# Side-chain recognition between an antibody Fv and gadX

The target was the HTH-type transcriptional regulator gadX from Eubacteriales.

Target sequence: MQYRTQAEWVMPESAKLRTSEKEERLKEYRLQMACTMLKNTSETIMTVSQNCGFHSASYFGKVFRSQMGCTPYEFKNKIGTGNL

Starting Fv, with each chain numbered sequentially: VH: EVQLLESGGGLVQPGGSLRLSCAASGFTFSSYLMSWVRQAPGKGLEWVSSISYDGSEIYYADSVKGRFTISRDNSKNTLYLQMNSLRAEDTAVYYCARPRSRYSPVPSELDVWGQGTTVTVSS VL: QAVLTQPASLSASPGASASLTCTLRSGINADFRFIYWYQQKPGSPPQYLLRYNDDSVKQQGSGVPSRFSGSKDASANAGILLISGLQSEDEADYYCMIVRNDRLVFGGGTKLTVL

In silico complex, binder last:
């Protein structure tokens, strides 16, 4: 099994980006990693946070809500996924 | 029946002020984050502001930050938008909206909408 | 550069299907977020249709028929609203939306005409 997680997401010419653009791209990368782990593993929210490079689980929760409109717990447990 | 009813729109000169109200009924208002969304004539939807169920989290679009103040009075089941330093580009129908889920800490889906109230900023 | 881009208009026949696209700006990945959809008929407020992340993480709006569904086109960095079995009452404006940086960001909307 082969993985290209970091290489697949790295943007070319990232050194030319404004500071705010670099922050946005890193946020997107970490969200991608977090969503993948939450969907595909049984890892705890704390473990997902650590593996995705967040300083704390509390900060991870805040960033995740800010970008996704739901908590990591709600996403992992597929809250609101019923049709009709 | 869950209902939202906006009021307080009108005609105002640039630089003026208006206060919009959104009366809620048919649900536990104090459990829901509330949002304002506007739509200029013939244009699309633009999110304006949101406030959490207890007022502890408040969010603004960049276009209104510093000029508009969202607030709520849970004892009166009423959401407010104080609009100061109004500009021609603030001309729109203003809707209030509520999410599906209770106690959401951040803005998300806009499930229930009011009928809207019209604000016209013109010389 | 707009955050969300929707075509201004689309026409389709009664009984056919329509695919409405919502393309995200470079640097914002459509595959790893909810894309929300709203319908607005003339003179009325918008109505929440659905949100879609993937087939296992999605939500249908209350009373919204199952002929409205979401999907994504990863190669185009886009969300898609699929409307099957088009009816004349589906003629409306359709808006996509995402959550980003504690904000709600709408697309410009697509006017769907059912001929």
């Amino acid at each position: 099994m082969q993985y290209r997680t970091q290489a697949e997401w790295v943007m070319p010419e990232s050194a030319k980006l404004r500071t705010s653009e670099k922050e946005e791209r890193l946020k997107e990368y970490r969200l991608q990693m977090a969503c993948t782990m939450l969907k595909n593993t049984s890892e705890t929210i704390m473990t997902v946070s650590q593996n995705c490079g967040f300083h704390s689980a509390s900060y991870f929760g805040k960033v995740f809500r800010s970008q996704m409109g739901c908590t990591p717990y709600e996403f992992k447990n597929k809250i609101g996924t019923g049709n009709l | 029946e869950v209902q939202l009813l906006e009021s307080g729109g009108g005609l105002v000169q640039p630089g003026g002020s208006l206060r919009l109200s959104c009366a809620a009924s048919g649900f536990t208002f104090s459990s829901y984050l509330m949002s304002w969304v506007r739509q200029a004539p013939g244009k699309g939807l633009e999110w304006v502001s949101s406030i959490s169920y207890d007022g502890s989290e408040i969010y603004y679009a960049d276009s209104v930050k510093g000029r508009f103040t969202i607030s709520r009075d849970n004892s009166k089941n009423t959401l407010y938008l104080q609009m100061n330093s109004l500009r021609a580009e603030d001309t729109a129908v203003y809707y209030c909206a509520r999410p599906r889920s209770r106690y959401s800490p951040v803005p998300s889906e806009l499930d229930v909408w009011g009928q809207g109230t019209t604000v016209t900023v013109s010389s | 550069q707009a955050v969300l881009t929707q075509p201004a208009s689309l026409s389709a026949s009664p009984g056919a299907s329509a695919s409405l696209t919502c393309t995200l700006r470079s640097g914002i990945n459509a595959d790893f977020r909810f894309i929300y959809w709203y319908q607005q008929k003339p003179g009325s407020p918008p109505q929440y249709l659905l949100r879609y992340n993937d087939d296992s993480v999605k939500q249908q709006g209350s009373g919204v028929p199952s002929r409205f569904s979401g999907s994504k086109d990863a190669s185009a960095n886009a969300g898609i609203l699929l409307i099957s079995g088009l009816q004349s009452e589906d003629e409306a404006d359709y808006y996509c939306m995402i959550v980003r940086n504690d904000r709600l960001v709408f697309g410009g909307g697509t006017k769907l005409t059912v001929l």

Every structure, gain and loss described here was a computational estimate rather than a measurement.

## The light-chain loops

The first round changed light-chain phenylalanine 32 to tyrosine and light-chain valine 57 to aspartate. With both in place, the target was predicted to be engaged better than by the starting design. In CDR-L1, Phe32 had rested against target Gln32 and Cys35. Tyrosine kept those contacts, reached target Leu31 and Met68, and hydrogen-bonded to Glu28. In CDR-L2, Asp57 traded valine's packing against target Phe75 and Lys78 for a hydrogen bond to Thr81.

Light-chain Asn29, Ser56 and Gln60 also gained hydrogen bonds, while heavy-chain Ser108 and light-chain Asn53 lost packing. The added polar contacts may have outweighed those losses, though neither substitution could be credited alone. This variant became the template, the best design so far and the basis for further substitutions.

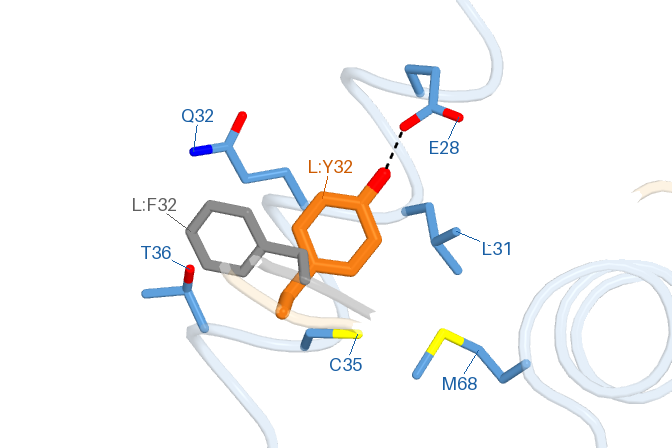
Light-chain phenylalanine 32 (gray) to tyrosine (orange), with target residues in blue, including Glu28, Gln32, Cys35 and Met68. The close-ups each come from a single predicted structure, whose polar contacts are dashed; the discussion ignores those that don't recur across predictions.

Round two changed light-chain asparagine 101 to aspartate, and the binder was expected to hold the target far less well than the template did. This CDR-L3 asparagine had hydrogen-bonded to target Gln67 and, backbone to backbone, to Ser66. The variant could not be placed reliably on the target. Aspartate has nearly the same shape, so the likely trouble was the loss of the amide donor or a new negative charge near target Glu24.

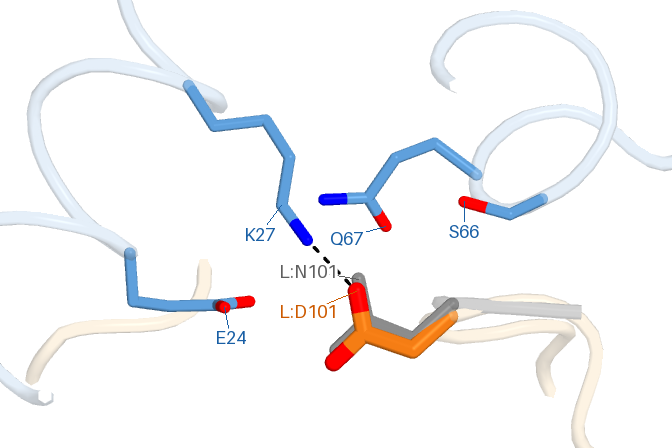
Light-chain asparagine 101 to aspartate, with target Glu24, Lys27, Ser66 and Gln67.

Round three assessed light-chain isoleucine 28 to asparagine with light-chain aspartate 102 to valine; predicted binding was much weaker than the template's. Ile28 had only grazed target Glu28, whereas Asp102 had held target Ser66 through packing and hydrogen bonds. No dependable binding arrangement emerged. Valine's side chain cannot hydrogen-bond, which offered one explanation, although losing the isoleucine might also have unsettled CDR-L1.

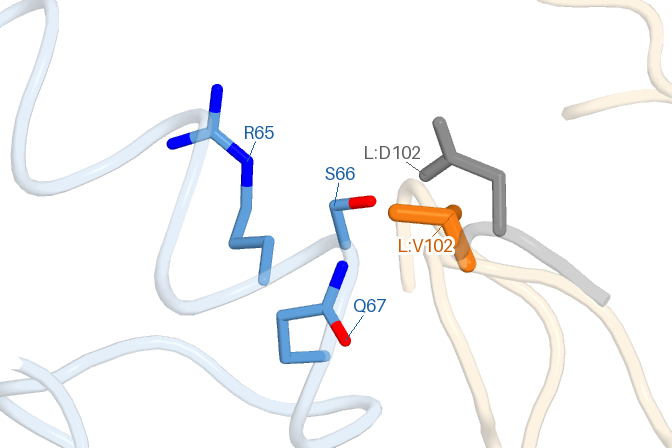
Light-chain aspartate 102 to valine, overlaid on the template's pose beside target Arg65, Ser66 and Gln67.

With light-chain tyrosine 32 changed to threonine and light-chain aspartate 54 to glutamine in round four, modelled engagement fell far below the template's. Tyr32 had covered target Leu31, Gln32, Cys35 and Met68, and Asp54 in CDR-L2 had formed a salt bridge with target Lys39. The new contacts were uncertain, but threonine was probably too short to replace the ring, and glutamine lacked the charge.

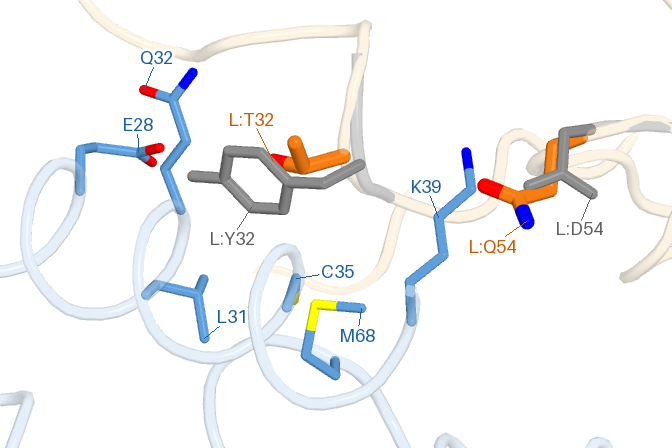
Light-chain tyrosine 32 to threonine and aspartate 54 to glutamine, overlaid on the template's pose near target Glu28, Cys35, Lys39 and Met68.

Round five changed light-chain arginine 33 to lysine and light-chain aspartate 54 to serine, giving a design expected to bind much worse than the template. The original residues had formed salt bridges with target Glu28 and Lys39, respectively, and the variant had no trustworthy placement. Lysine kept the charge without arginine's broad, forked tip, while serine removed a charge outright. Either could have mattered.

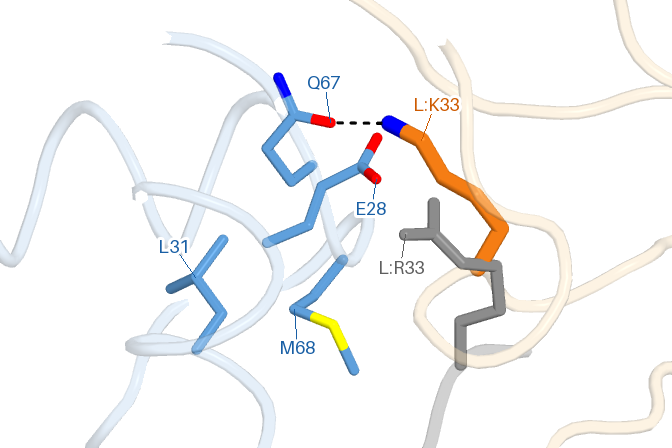
Light-chain arginine 33 to lysine, with target Glu28, Leu31, Gln67 and Met68.

Round six assessed light-chain serine 56 to asparagine, and the variant was computed to bind less strongly than the template. Serine's hydrogen bond to target Lys78 dwindled to a glancing contact, and light-chain Gln60 lost its backbone bond to target Gly82. The larger amide apparently fitted less well beside the target's C-terminal loop.

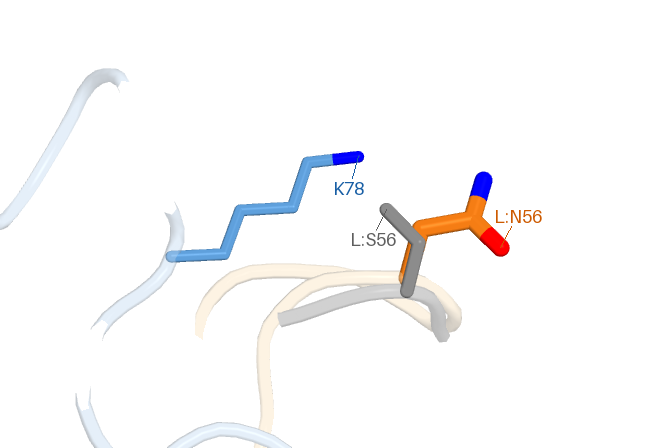
Light-chain serine 56 to asparagine, beside target Lys78.

With light-chain phenylalanine 34 changed to valine and light-chain asparagine 101 to methionine in round seven, predicted engagement was far poorer than the template's. Phe34 had lain against target Phe75, and Asn101 had bonded to target Ser66 and Gln67. No credible complex was obtained. The loss of an aromatic surface, a polar amide or both may have been responsible.

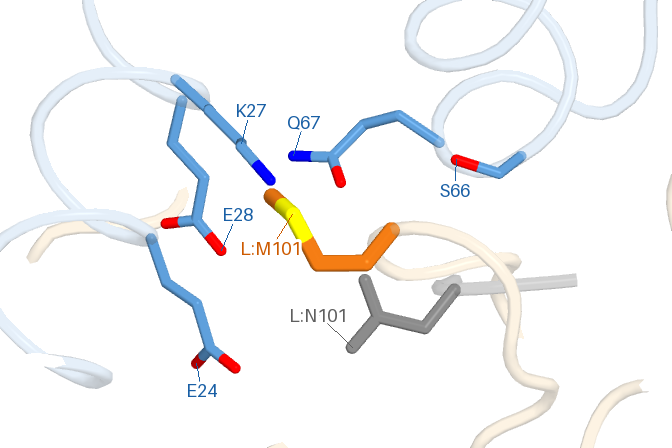
Light-chain asparagine 101 to methionine, with target residues including Lys27, Ser66 and Gln67.

## The interface rim and the light-chain contacts

Round eight changed heavy-chain proline 107 to threonine and light-chain tyrosine 32 to methionine, and the design was expected to bind worse than the template. Position 107 in CDR-H3 merely brushed target Gly69 with either residue. Met32 packed against target Glu28, Leu31 and Gln32, but lacked tyrosine's hydrogen bond and its contacts with Cys35 and Met68. The backbone bond between light-chain Gln60 and target Gly82 also disappeared. These changes suggested that a ring suited the patch better, without excluding a cost from losing proline's rigidity.

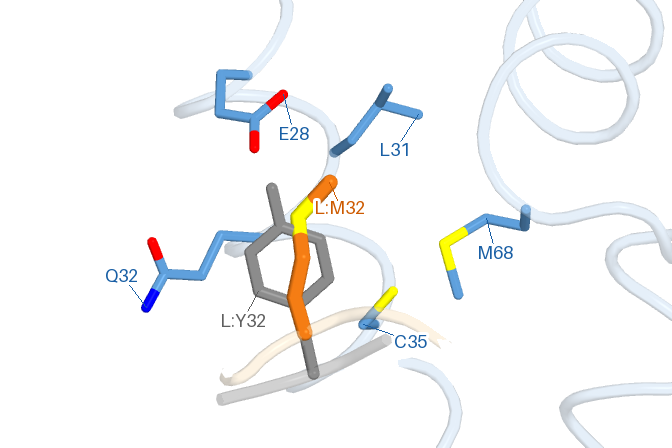
Light-chain tyrosine 32 to methionine, with target Glu28, Leu31, Gln32, Cys35 and Met68.

Round nine assessed light-chain aspartate 31 to arginine with light-chain aspartate 57 to asparagine; computed binding was far weaker than the template's. Asp31 had scarcely reached target Gln32, and Asp57 had hydrogen-bonded to target Thr81. The variant's position was unresolved, and these modest contacts did not explain so large a loss.

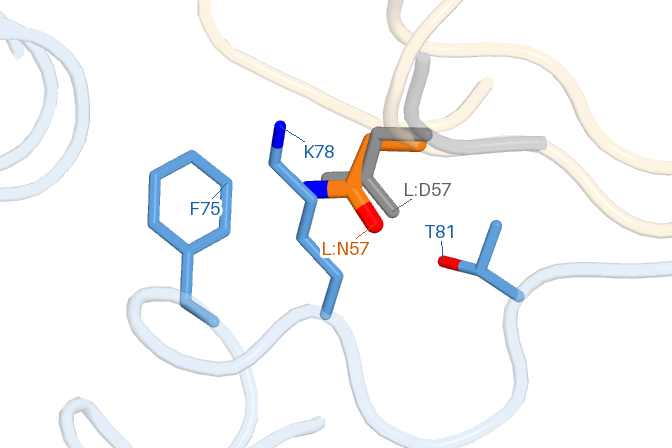
Light-chain aspartate 57 to asparagine, overlaid on the template's pose near target Phe75, Lys78 and Thr81.

With heavy-chain glutamate 109 changed to isoleucine and light-chain aspartate 54 to serine in round ten, the target was predicted to be engaged much worse than by the template. Glu109 had made no lasting target contact, while Asp54 had paired with target Lys39. As in the other rounds that removed this aspartate, no reliable arrangement emerged. That implicated the salt bridge, although a second substitution was present each time.

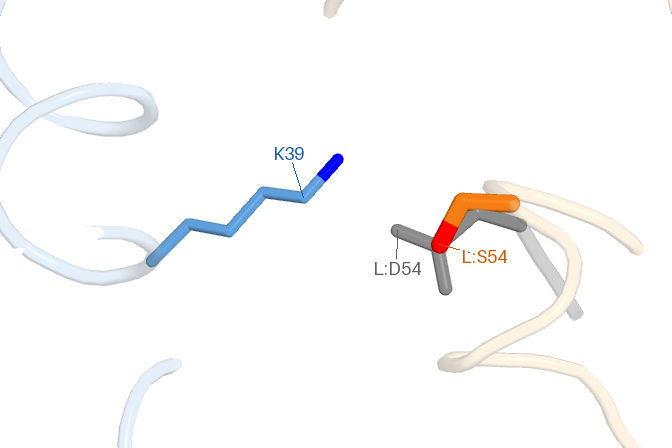
Light-chain aspartate 54 to serine, overlaid on the template's pose beside target Lys39.

Round eleven changed heavy-chain glutamate 57 to aspartate and light-chain arginine 100 to histidine, and expected binding dropped far below the template's. Glu57 in CDR-H2 had no stable partner on the target, but Arg100 in CDR-L3 had formed salt bridges with target Glu24 and Glu28. The variant could not be positioned with confidence. Histidine, shorter and mostly neutral, was probably a poor match for that acidic helix face, though its effect was not isolated.

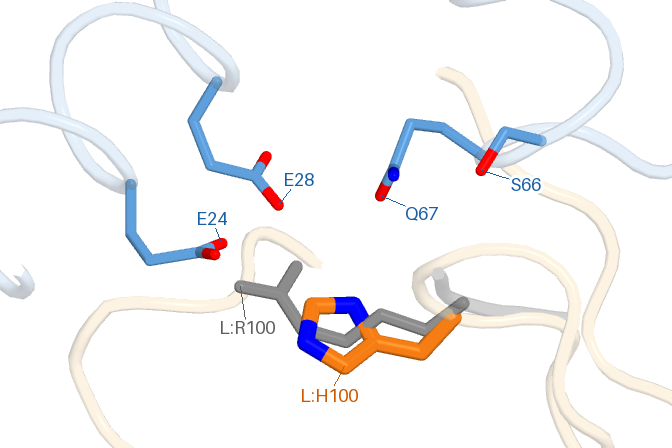
Light-chain arginine 100 to histidine, overlaid on the template's pose near target Glu24 and Glu28.

## The surface around target Met68

Round twelve assessed light-chain asparagine 53 to tyrosine, and the variant was predicted to bind more strongly than the template. In CDR-L2, asparagine had only skimmed target Phe75, whereas tyrosine packed against Lys39, Met68 and Phe75. Light-chain Tyr32 lost its bond to target Glu28 and its contact with Leu31, and light-chain Asn29 lost its bond to target Gln32. Covering this largely nonpolar patch seemed to more than repay those losses, and the variant became the template.

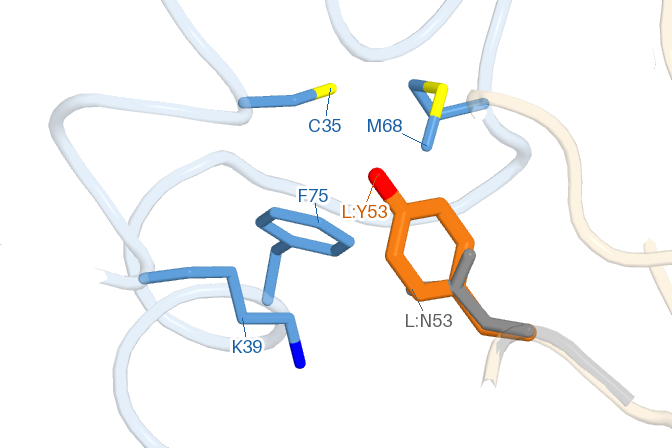
Light-chain asparagine 53 to tyrosine, with target Cys35, Lys39, Met68 and Phe75.

With heavy-chain serine 108 changed to asparagine and light-chain tyrosine 53 to phenylalanine in round thirteen, modelled engagement was better than the new template's. Asn108 kept serine's packing against target Gly69 and added a hydrogen bond to its backbone. Phe53 retained tyrosine's contacts and also reached target Cys35, suggesting that the hydroxyl was dispensable.

Heavy-chain Pro105 gained contact with target Thr71 and light-chain Asp54 regained its salt bridge to target Lys39, while light-chain Asp102 lost a backbone bond to target Ser66. Either substitution could have helped, and both were carried into the template.

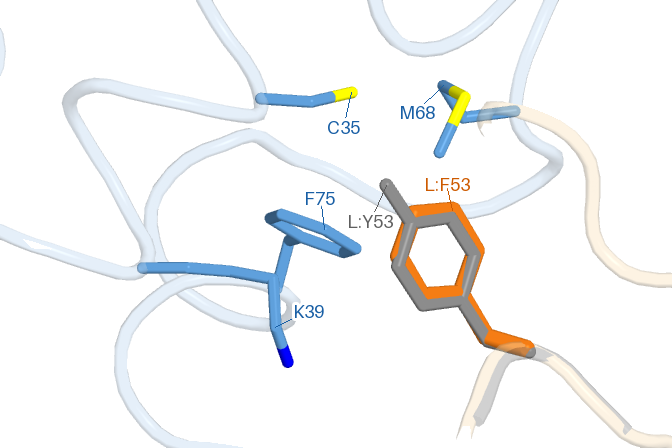
Light-chain tyrosine 53 to phenylalanine, with target Cys35, Lys39, Met68 and Phe75.

Round fourteen changed light-chain arginine 33 to tyrosine and light-chain asparagine 101 to glycine, giving a design expected to bind far worse than the template. The pair removed the charge that had met target Glu28 and the amide that had met target Gln67, and no convincing complex resulted. Glycine may also have loosened CDR-L3.

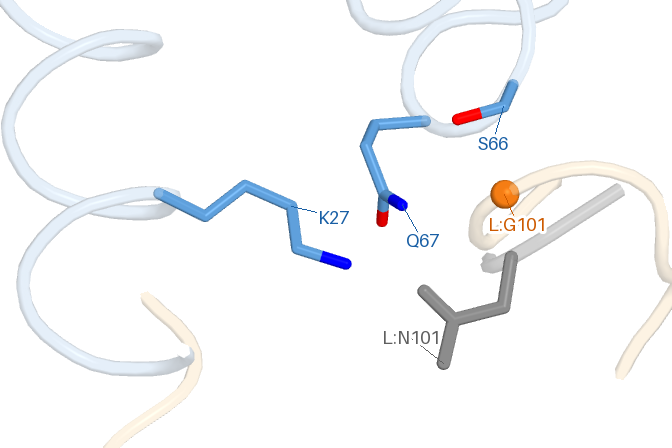
Light-chain asparagine 101 to glycine, overlaid on the template's pose near target Lys27, Ser66 and Gln67.

Round fifteen assessed heavy-chain valine 106 to aspartate with light-chain arginine 33 to tyrosine; predicted binding was much weaker than the template's. Val106 had nestled against target Arg65 and Gly69. The new geometry was uncertain, but burying a carboxylate there might have been costly even beside an arginine, and tyrosine could not keep the salt bridge to target Glu28.

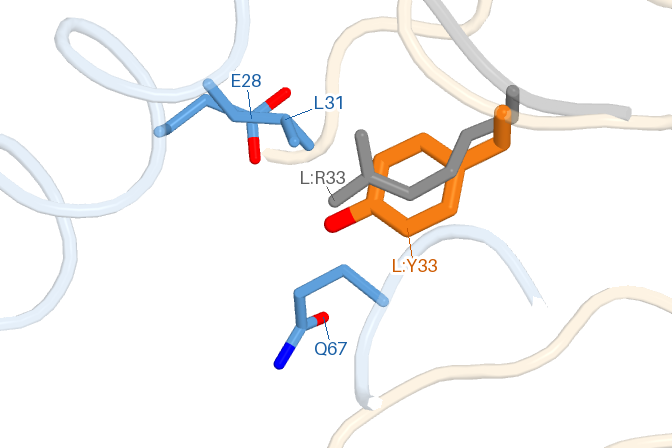
Light-chain arginine 33 to tyrosine, overlaid on the template's pose near target Glu28, Leu31 and Gln67.

With light-chain phenylalanine 34 changed to isoleucine in round sixteen, computed engagement was poorer than the template's. Phenylalanine had spanned target Met68 and Phe75, whereas isoleucine reached only Met68. Hydrophobicity alone seemed insufficient without the ring's reach, consistent with the earlier variant carrying valine here.

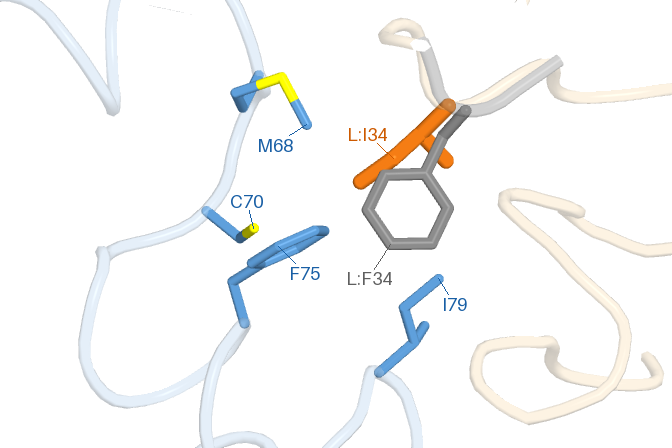
Light-chain phenylalanine 34 to isoleucine, with target Met68, Cys70, Phe75 and Ile79.

## The whole interface

The best design came from round thirteen and carried light-chain Tyr32, Phe53 and Asp57 with heavy-chain Asn108. It was predicted to bind far better than the starting Fv, through a confidently modelled interface.

Final sequence: VH: EVQLLESGGGLVQPGGSLRLSCAASGFTFSSYLMSWVRQAPGKGLEWVSSISYDGSEIYYADSVKGRFTISRDNSKNTLYLQMNSLRAEDTAVYYCARPRSRYSPVPNELDVWGQGTTVTVSS VL: QAVLTQPASLSASPGASASLTCTLRSGINADYRFIYWYQQKPGSPPQYLLRYFDDSDKQQGSGVPSRFSGSKDASANAGILLISGLQSEDEADYYCMIVRNDRLVFGGGTKLTVL

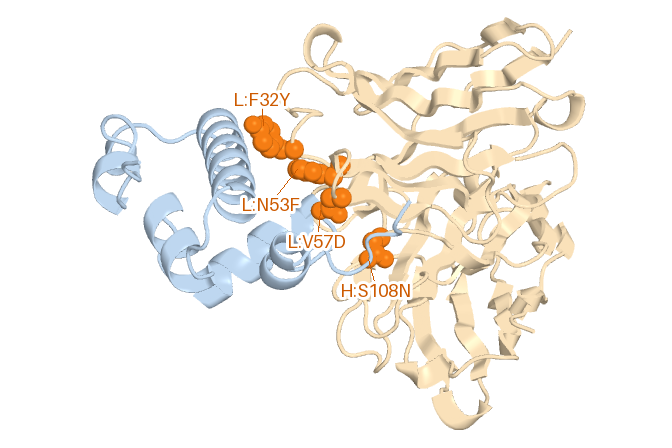
The final complex, with the target pale blue, the binder pale orange and side chains that differ from the start as orange spheres.

The predictions favored aromatic rings at light-chain positions 32, 34 and 53, together covering target Gln32, Cys35, Met68 and Phe75. Around them they favored complementary charges, with light-chain Arg33, Arg100 and Asp54 facing target Glu28, Glu24 and Lys39, respectively, although that evidence came from paired substitutions. Short polar side chains completed the light-chain surface: Asn101 and Asp102 along target Ser66 and Gln67, Ser56 now bonded to target Lys39, and Asp57 at target Thr81. Heavy-chain Pro105, Val106 and Asn108 covered the area around target Arg65 and Gly69.

The predictions disfavored trading rings for aliphatic or small side chains, disturbing the salt bridges, and enlarging light-chain Ser56 to asparagine. They also favored keeping the neutral amide at light-chain position 101, where even the similarly shaped aspartate brought a large computed loss.